The target was an OsmC family peroxiredoxin from Mycolicibacterium.

Target sequence: MTELWVERTGVRRYTGRSTRGAEVLVGSEDVEGVFTPGELLKIALAACSGMSSDHALRTRLGDDYDATIHVSGPADREQERYPLLEENMEVDLSALSEEEIRKLRVIVERSIEKVCTVGRTLKTGTEVTFEVTRK

Starting minibinder sequence: GSRRLAELFQRNYGEVARYIEREFARSGLAAEDADYALDDLSHLAKGGRLDEASVKQSLRQLFDNDEIEEIVMRALRRIEAQ

Structure prediction before any mutation:
Amino acid sequence: MTELWVERTGVRRYTGRSTRGAEVLVGSEDVEGVFTPGELLKIALAACSGMSSDHALRTRLGDDYDATIHVSGPADREQERYPLLEENMEVDLSALSEEEIRKLRVIVERSIEKVCTVGRTLKTGTEVTFEVTRK
Amino acid sequence: GSRRLAELFQRNYGEVARYIEREFARSGLAAEDADYALDDLSHLAKGGRLDEASVKQSLRQLFDNDEIEEIVMRALRRIEAQ
């Protein structure tokens, strides 16, 4: 089973790691070359949406289709949360008829709704616990 | 395999469509969902990927409904048995 952790690597800096050898640099928004935790949340959502819709898109566009998902959503400073996250997928649909595009949009939306764990977690919320223990 | 089933599906589209539409209606399932299911099958067939694993993955992602999966798989087995 994959284990995940972050190690403190500096003032307001952490490095995320996994037992599969993955690494991600995390820090404040004024640090060049790293993601903030909020940015990583948005990146995780966008990637999950893309991966959740990949089968539907490959089926209609082939394995080599090109797509970009833009994701945005400002924080509510009073509540310290993101009240709205928006995603926009850009993909070349020129090989499809208008009817096929209309159906594709619904199919992609349904696939994301049913399969995207990150999206479903954000929409429903989840229990989070935190403990401090000595090393 | 999947190429053979795709050819059978394409040759027997009318029969498959009528079966799926009728079984969805009998089960109280939306006619619109039958249309989406047929669209998925048609695209899988065009790509030569109409096989049990791909169909089940598509139906799970689109509907997550065991009854729909059962109806669609039955429709495909019927033309395969011909």

All structures and binding outcomes described here were predicted by computation, and none was measured.

## Variant 1: Q57->L

The substitution Q57->L fell in the binder's third helix, where the glutamine lay against target H55 and hydrogen-bonded to it. For this variant, the interface was predicted to bind better than that of the starting design. Leucine gave up the hydrogen bond but stayed against H55, which suggested that nonpolar contact with the histidine ring was worth more than the polar bond. The variant became the incumbent, the best design so far and the basis for subsequent substitutions and comparisons.

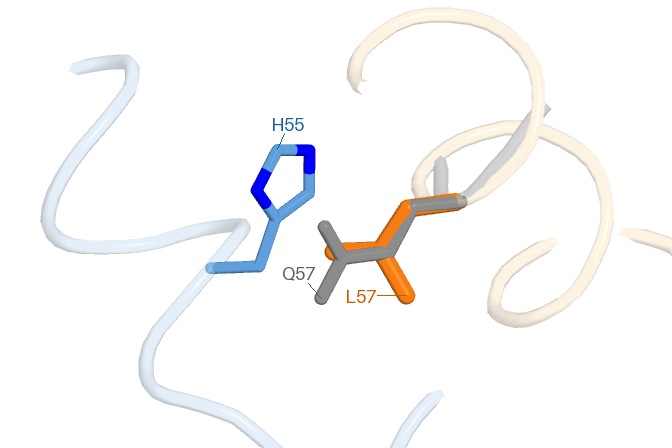
Q57->L beside target H55, with the old side chain in gray, the new one in orange and target residues in blue. In every panel, a dashed line is a polar contact in that particular model; only those that persist from model to model count as bonds in the text.

## Variant 2: L44->D/R49->I

Binder L44, in the second helix, rested on target T59. R49, in the following loop, formed a salt bridge with target D63 while lying near the like-charged R58. The predicted consequence of L44->D/R49->I was greatly weakened binding. The complex could not be modelled reliably, so the new contacts were unknown. Placing a charge at a nonpolar contact and removing a salt bridge were both plausible causes, and the pair was discarded.

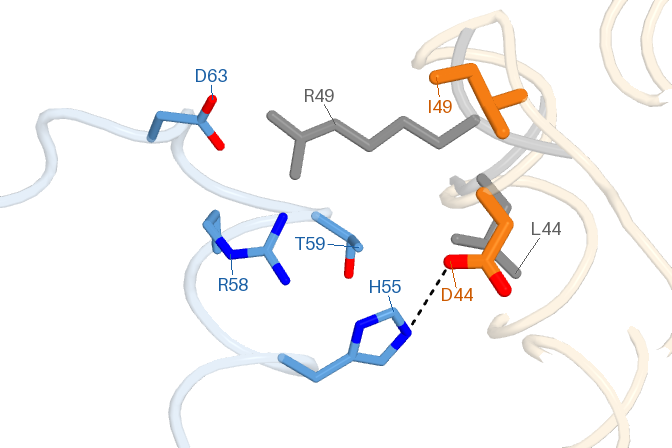
L44->D/R49->I with target H55, R58, T59 and D63.

## Variant 3: D40->N

The binder was changed by D40->N, at a second-helix aspartate that formed a salt bridge with target R60. What followed for predicted binding was severe impairment, and no dependable arrangement of the two proteins emerged. Asparagine is nearly the same size as aspartate but is neutral, so the loss pointed to a need for negative charge opposite the arginine. D40 was retained.

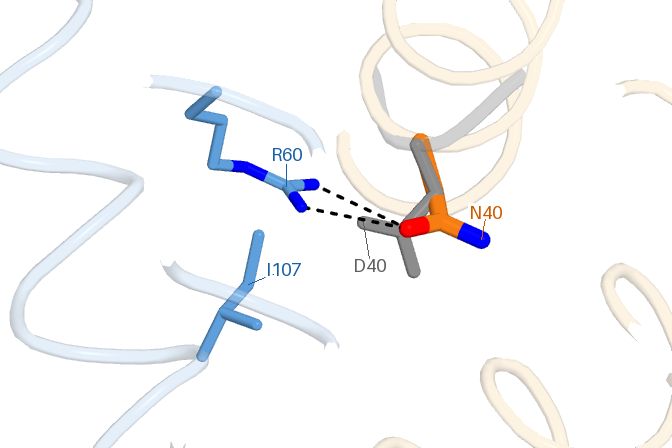
D40->N with target R60 and I107.

## Variant 4: A30->P

A30 lay in the loop before the binder's second helix and made no consistent contact with the target. With A30->P, the binder was predicted to hold the target about as firmly as the incumbent did. Proline also stayed clear of the interface, and the loop apparently tolerated its restricted backbone. The substitution was not carried forward.

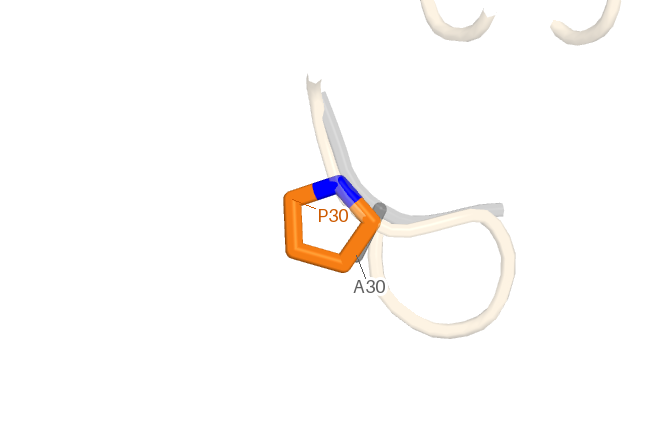
A30->P, with no target residue near enough to be drawn.

## Variant 5: D39->E/Q61->M

Binder D39, in the second helix, paired with target R60 and lay against K103, while Q61, in the third, rested on target S111 and V115. Predicted affinity fell with D39->E/Q61->M, and the binder's placement became uncertain. Glutamate kept the charge but extended its reach, and methionine replaced a polar amide with a nonpolar group. Either might have disturbed the fit, and neither was kept.

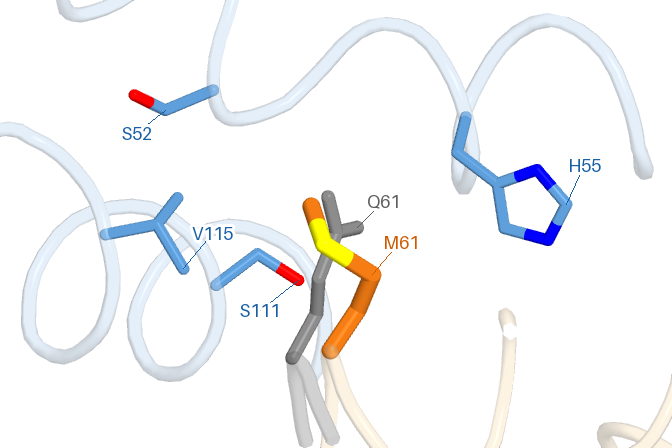
Q61->M with target S52, H55, S111 and V115.

## Variant 6: R49->E

R49->E reversed the charge of the binder loop residue that bridged to target D63 and sat close to target R58. For this variant, the interface was predicted to bind far worse, and the model gave no trustworthy contacts. Glutamate might have relieved the repulsion from R58, but it would also have faced the acidic D63. The attraction to D63 seemed to matter more in this design, and the arginine stayed.

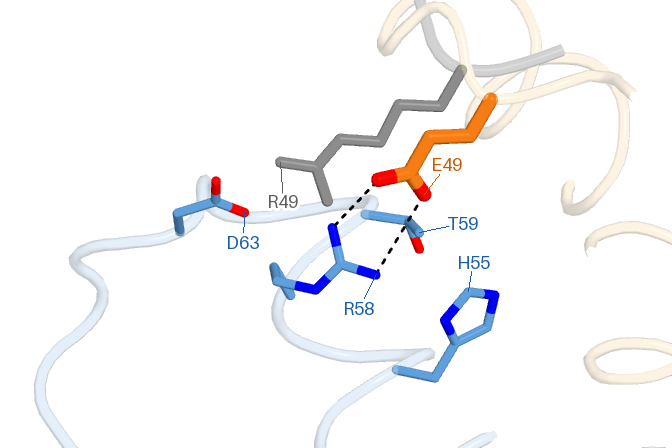
R49->E with target H55, R58, T59 and D63.

## Variant 7: D64->E

D64, in the loop after the binder's third helix, lay against target K114. The computed consequence of D64->E was weakened binding. Glutamate touched the same lysine and carried the same charge, so the contacts did not explain the loss. The incumbent kept its aspartate.

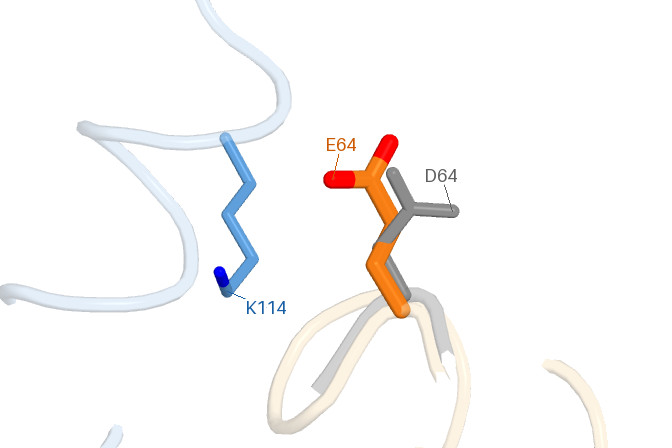
D64->E beside target K114.

## Variant 8: Q61->R

The binder was changed by Q61->R, replacing the glutamine that rested on target S111 and V115. The predicted result was impaired binding. Arginine still met both residues, but it brought extra length and a positive charge to an uncharged patch next to target K114. That mismatch was a possible cause, and Q61 was retained.

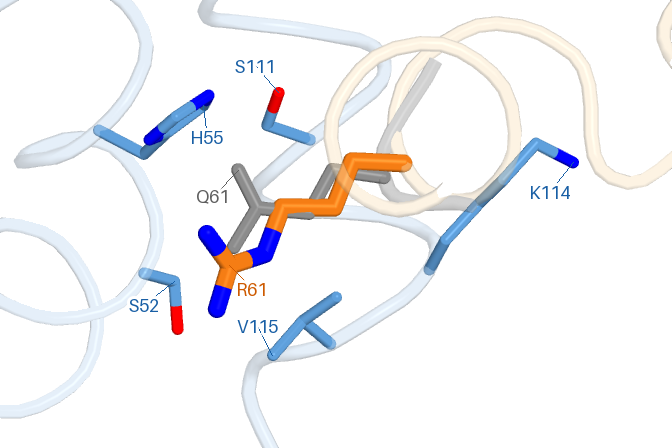
Q61->R with target S52, H55, S111, K114 and V115.

## Variant 9: D40->P/D51->N

Binder D40 formed a salt bridge with target R60, whereas the loop residue D51 had no lasting target contact. With D40->P/D51->N, the binder was predicted to hold the target less firmly, and its position could not be established. Proline removed the charge, as asparagine had, and could also have distorted the second helix. The effect of D51->N could not be separated, and it was unclear why the loss was smaller than with D40->N. The pair was discarded.

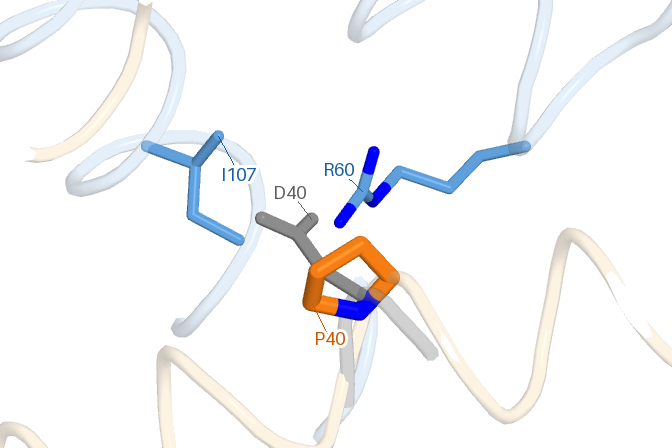
D40->P with target R60 and I107.

## Variant 10: Y36->W

Y36, in the binder's second helix, lay across K103, V106 and R110 of a target helix. Predicted affinity dropped sharply with Y36->W, and no reliable complex was obtained. An aromatic ring can cover valine and the hydrocarbon stems of lysine and arginine, but the larger indole probably did not fit the space that tyrosine occupied. Y36 stayed.

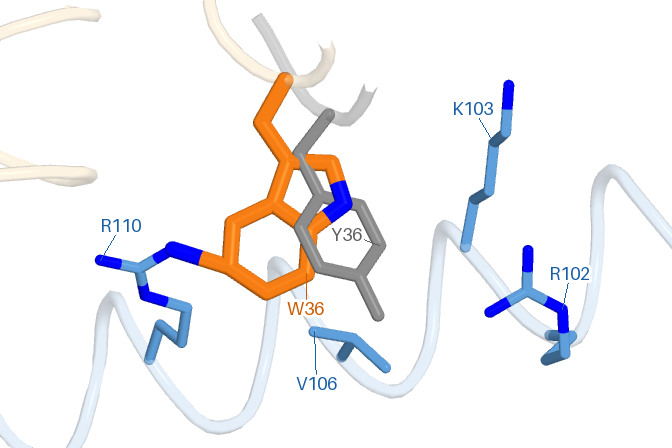
Y36->W with target R102, K103, V106 and R110.

## Variant 11: D39->Y

D39->Y replaced the binder aspartate that paired with target R60 and touched K103. For this variant, the interface was predicted to bind much worse, with the docking left unresolved. Tyrosine put a bulky neutral ring between basic side chains. Together with the earlier variant containing glutamate, this suggested a preference for a short acidic residue, and D39 was kept.

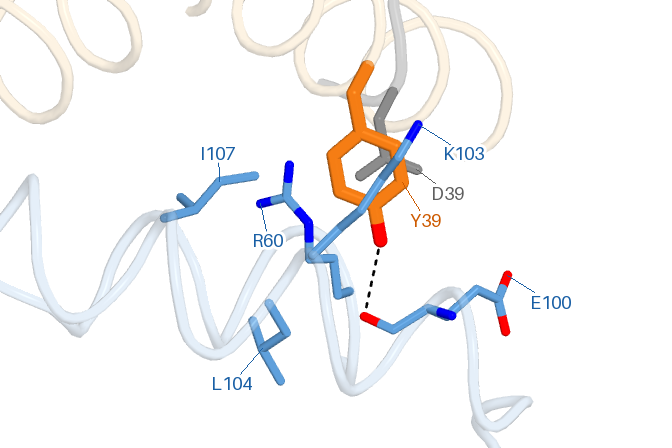
D39->Y with target R60, E100, K103, L104 and I107.

## Variant 12: L44->T

L44->T altered the binder leucine that rested on target T59. The predicted consequence was a large loss of binding, and the new contacts could not be assigned. Threonine is shorter, more polar and less favorable in a helix, so it may have left T59 poorly covered or unsettled the binder locally. The leucine remained.

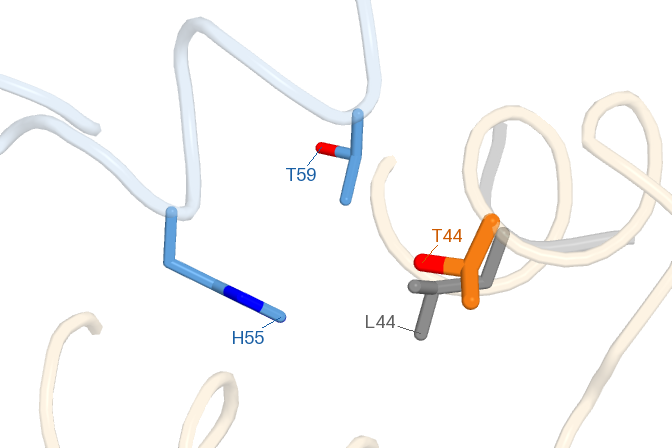
L44->T with target H55 and T59.

## Variant 13: E32->L/D33->P

The binder was changed by E32->L/D33->P near the start of its second helix, where E32 had no regular target contact and D33 formed a salt bridge with target R110. Predicted binding was impaired, and the modelled arrangement was unreliable. The loss of that salt bridge was a plausible cause, although altered helix geometry or the removal of E32's charge could have contributed. Neither substitution was adopted.

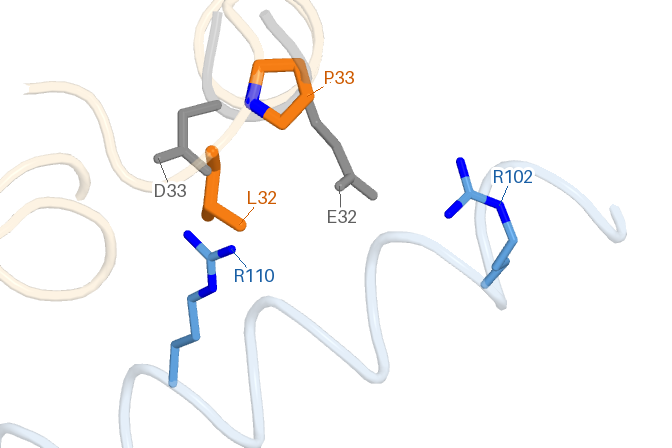
E32->L/D33->P, laid onto the earlier design's pose, with target R102 and R110.

## Variant 14: Y36->D

Y36->D exchanged the binder ring lying across target K103, V106 and R110 for a small acid. With it, the binder was predicted to hold the target far less firmly, and it found no well-defined position. Although aspartate complemented the nearby positive charges, it could not cover the same surface. Taken with the tryptophan result, this implied that tyrosine's size and shape mattered, and it was again retained.

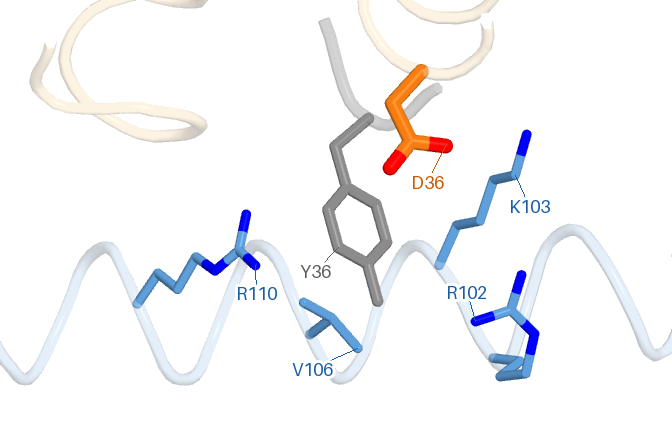
Y36->D with target R102, K103, V106 and R110.

## Variant 15: L62->T/E67->D

Binder L62, at the end of the third helix, lay against target I107 and R110, while E67, in the fourth helix, had no persistent target contact. Predicted affinity rose greatly with L62->T/E67->D. Position 62 exchanged its packing for a backbone-mediated hydrogen bond with R110, and D67 remained off the interface. Nearby, binder R60 gained a backbone-mediated hydrogen bond with target K114, and binder D64 went from simply touching that lysine to forming a salt bridge with it.

The smaller threonine may have let this segment settle into better polar contact with the target helix. Neither substitution was tested alone, however, so the gain belonged to the pair. Both joined Q57->L in the new incumbent.

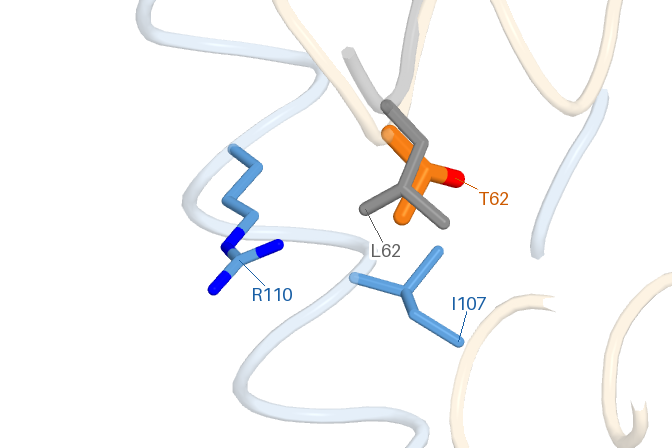
L62->T with target I107 and R110.

## Variant 16: K46->R/I68->V

Neither K46, in the binder's second helix, nor I68, in its fourth, touched the target consistently in the incumbent, although K46 had paired with target E100 in the starting design. For the K46->R/I68->V variant, the interface was predicted to bind about as well as before. Arginine formed a salt bridge with E100, and valine stayed away from the target. The added bridge brought no net advantage, and the incumbent stood.

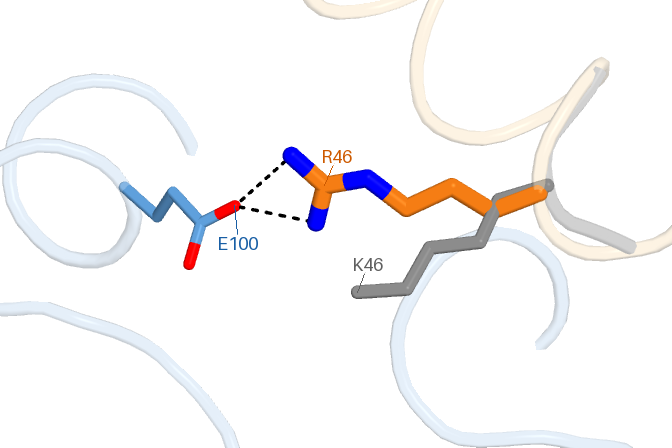
K46->R beside target E100.

## Variant 17: K46->R

K46->R was next made alone, again replacing a binder lysine with no stable target partner. The predicted consequence was preserved binding. The salt bridge with target E100 reappeared, so I68->V had apparently not been masking a benefit. An exposed ion pair may gain little once the costs of displacing water and ordering a long side chain are paid. The substitution was not kept.

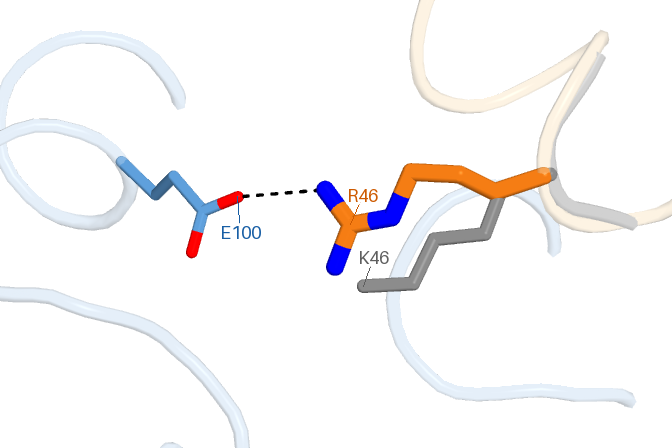
K46->R as a single substitution beside target E100.

## Variant 18: L44->M

The binder was changed by L44->M, again at the leucine resting on target T59. What followed for predicted binding was severe impairment. Methionine only grazed target H55 and T59. Binder S58, R60 and T62 also lost their hydrogen bonds to target H55, K114 and R110, respectively, while D64 lay against K114 once more. Nonpolar character alone thus seemed insufficient. Leucine's branched shape probably helped seat the neighboring third helix as well, and L44 was retained.

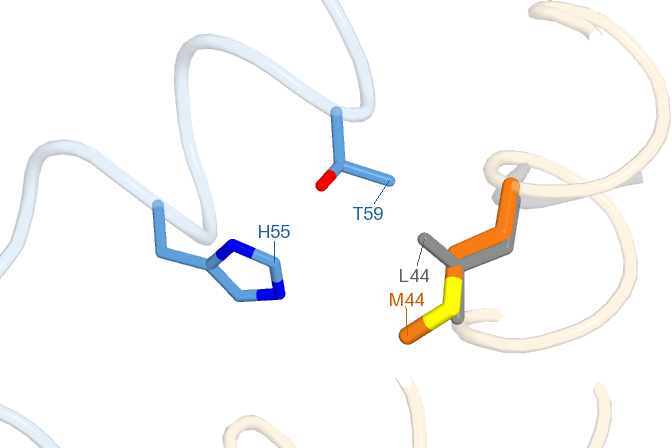
L44->M with target H55 and T59.

## Variant 19: L57->I

Binder L57 lay against target H55. With L57->I, the binder was predicted to hold the target about as firmly as the incumbent did. Isoleucine maintained the contact, suggesting that this site accepted either branching pattern in a nonpolar side chain of this size. The incumbent was unchanged.

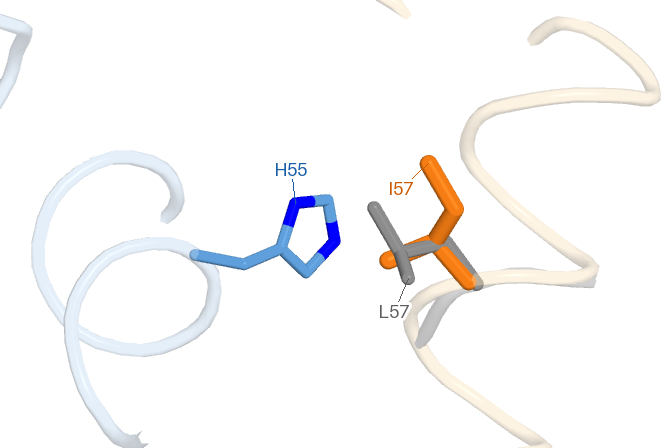
L57->I beside target H55.

## What the target favored

The best design overall was variant 15, which carried Q57->L/L62->T/E67->D. Its interface was modelled with confidence, and it was predicted to bind far better than the starting design.

Final sequence: GSRRLAELFQRNYGEVARYIEREFARSGLAAEDADYALDDLSHLAKGGRLDEASVKLSLRQTFDNDDIEEIVMRALRRIEAQ

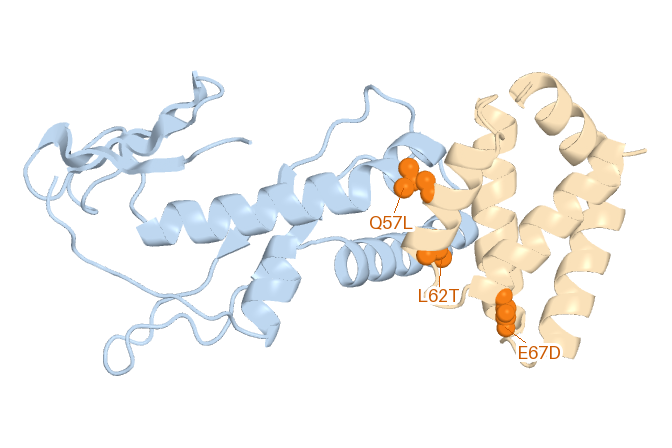
The whole final complex, with the target in pale blue, the binder in pale orange and side chains that differ from the start as orange spheres.

On the binder's second helix, the predictions favored short acids facing basic target residues: D33 opposite R110, and D39 and D40 opposite R60. They also favored closely fitted packing, with Y36 across target K103, V106, I107 and R110, and L44 on T59. Binder H43, which was never varied, touched target T59 and R60 and hydrogen-bonded to E100. Arginine remained preferred at binder position 49, although its salt bridge with D63 was absent from the final model.

Along the third helix and the following loop, the predictions favored leucine or isoleucine at position 57 against target H55, which also hydrogen-bonded to S58, and glutamine at 61 against S111 and V115. Threonine at 62 was favored in combination with D67. In that design, binder residues 60 to 63 made backbone-mediated hydrogen bonds with target R110, S111 and K114, and D64 paired with K114.

The changes to avoid, according to the predictions, were neutralizing D39 or D40, reversing the charge of R49, lengthening D64, placing arginine at 61, and altering the size or shape of Y36 or L44. Even chemically conservative substitutions could be costly at these closely fitted contacts, whereas an extra salt bridge to target E100 offered no predicted gain.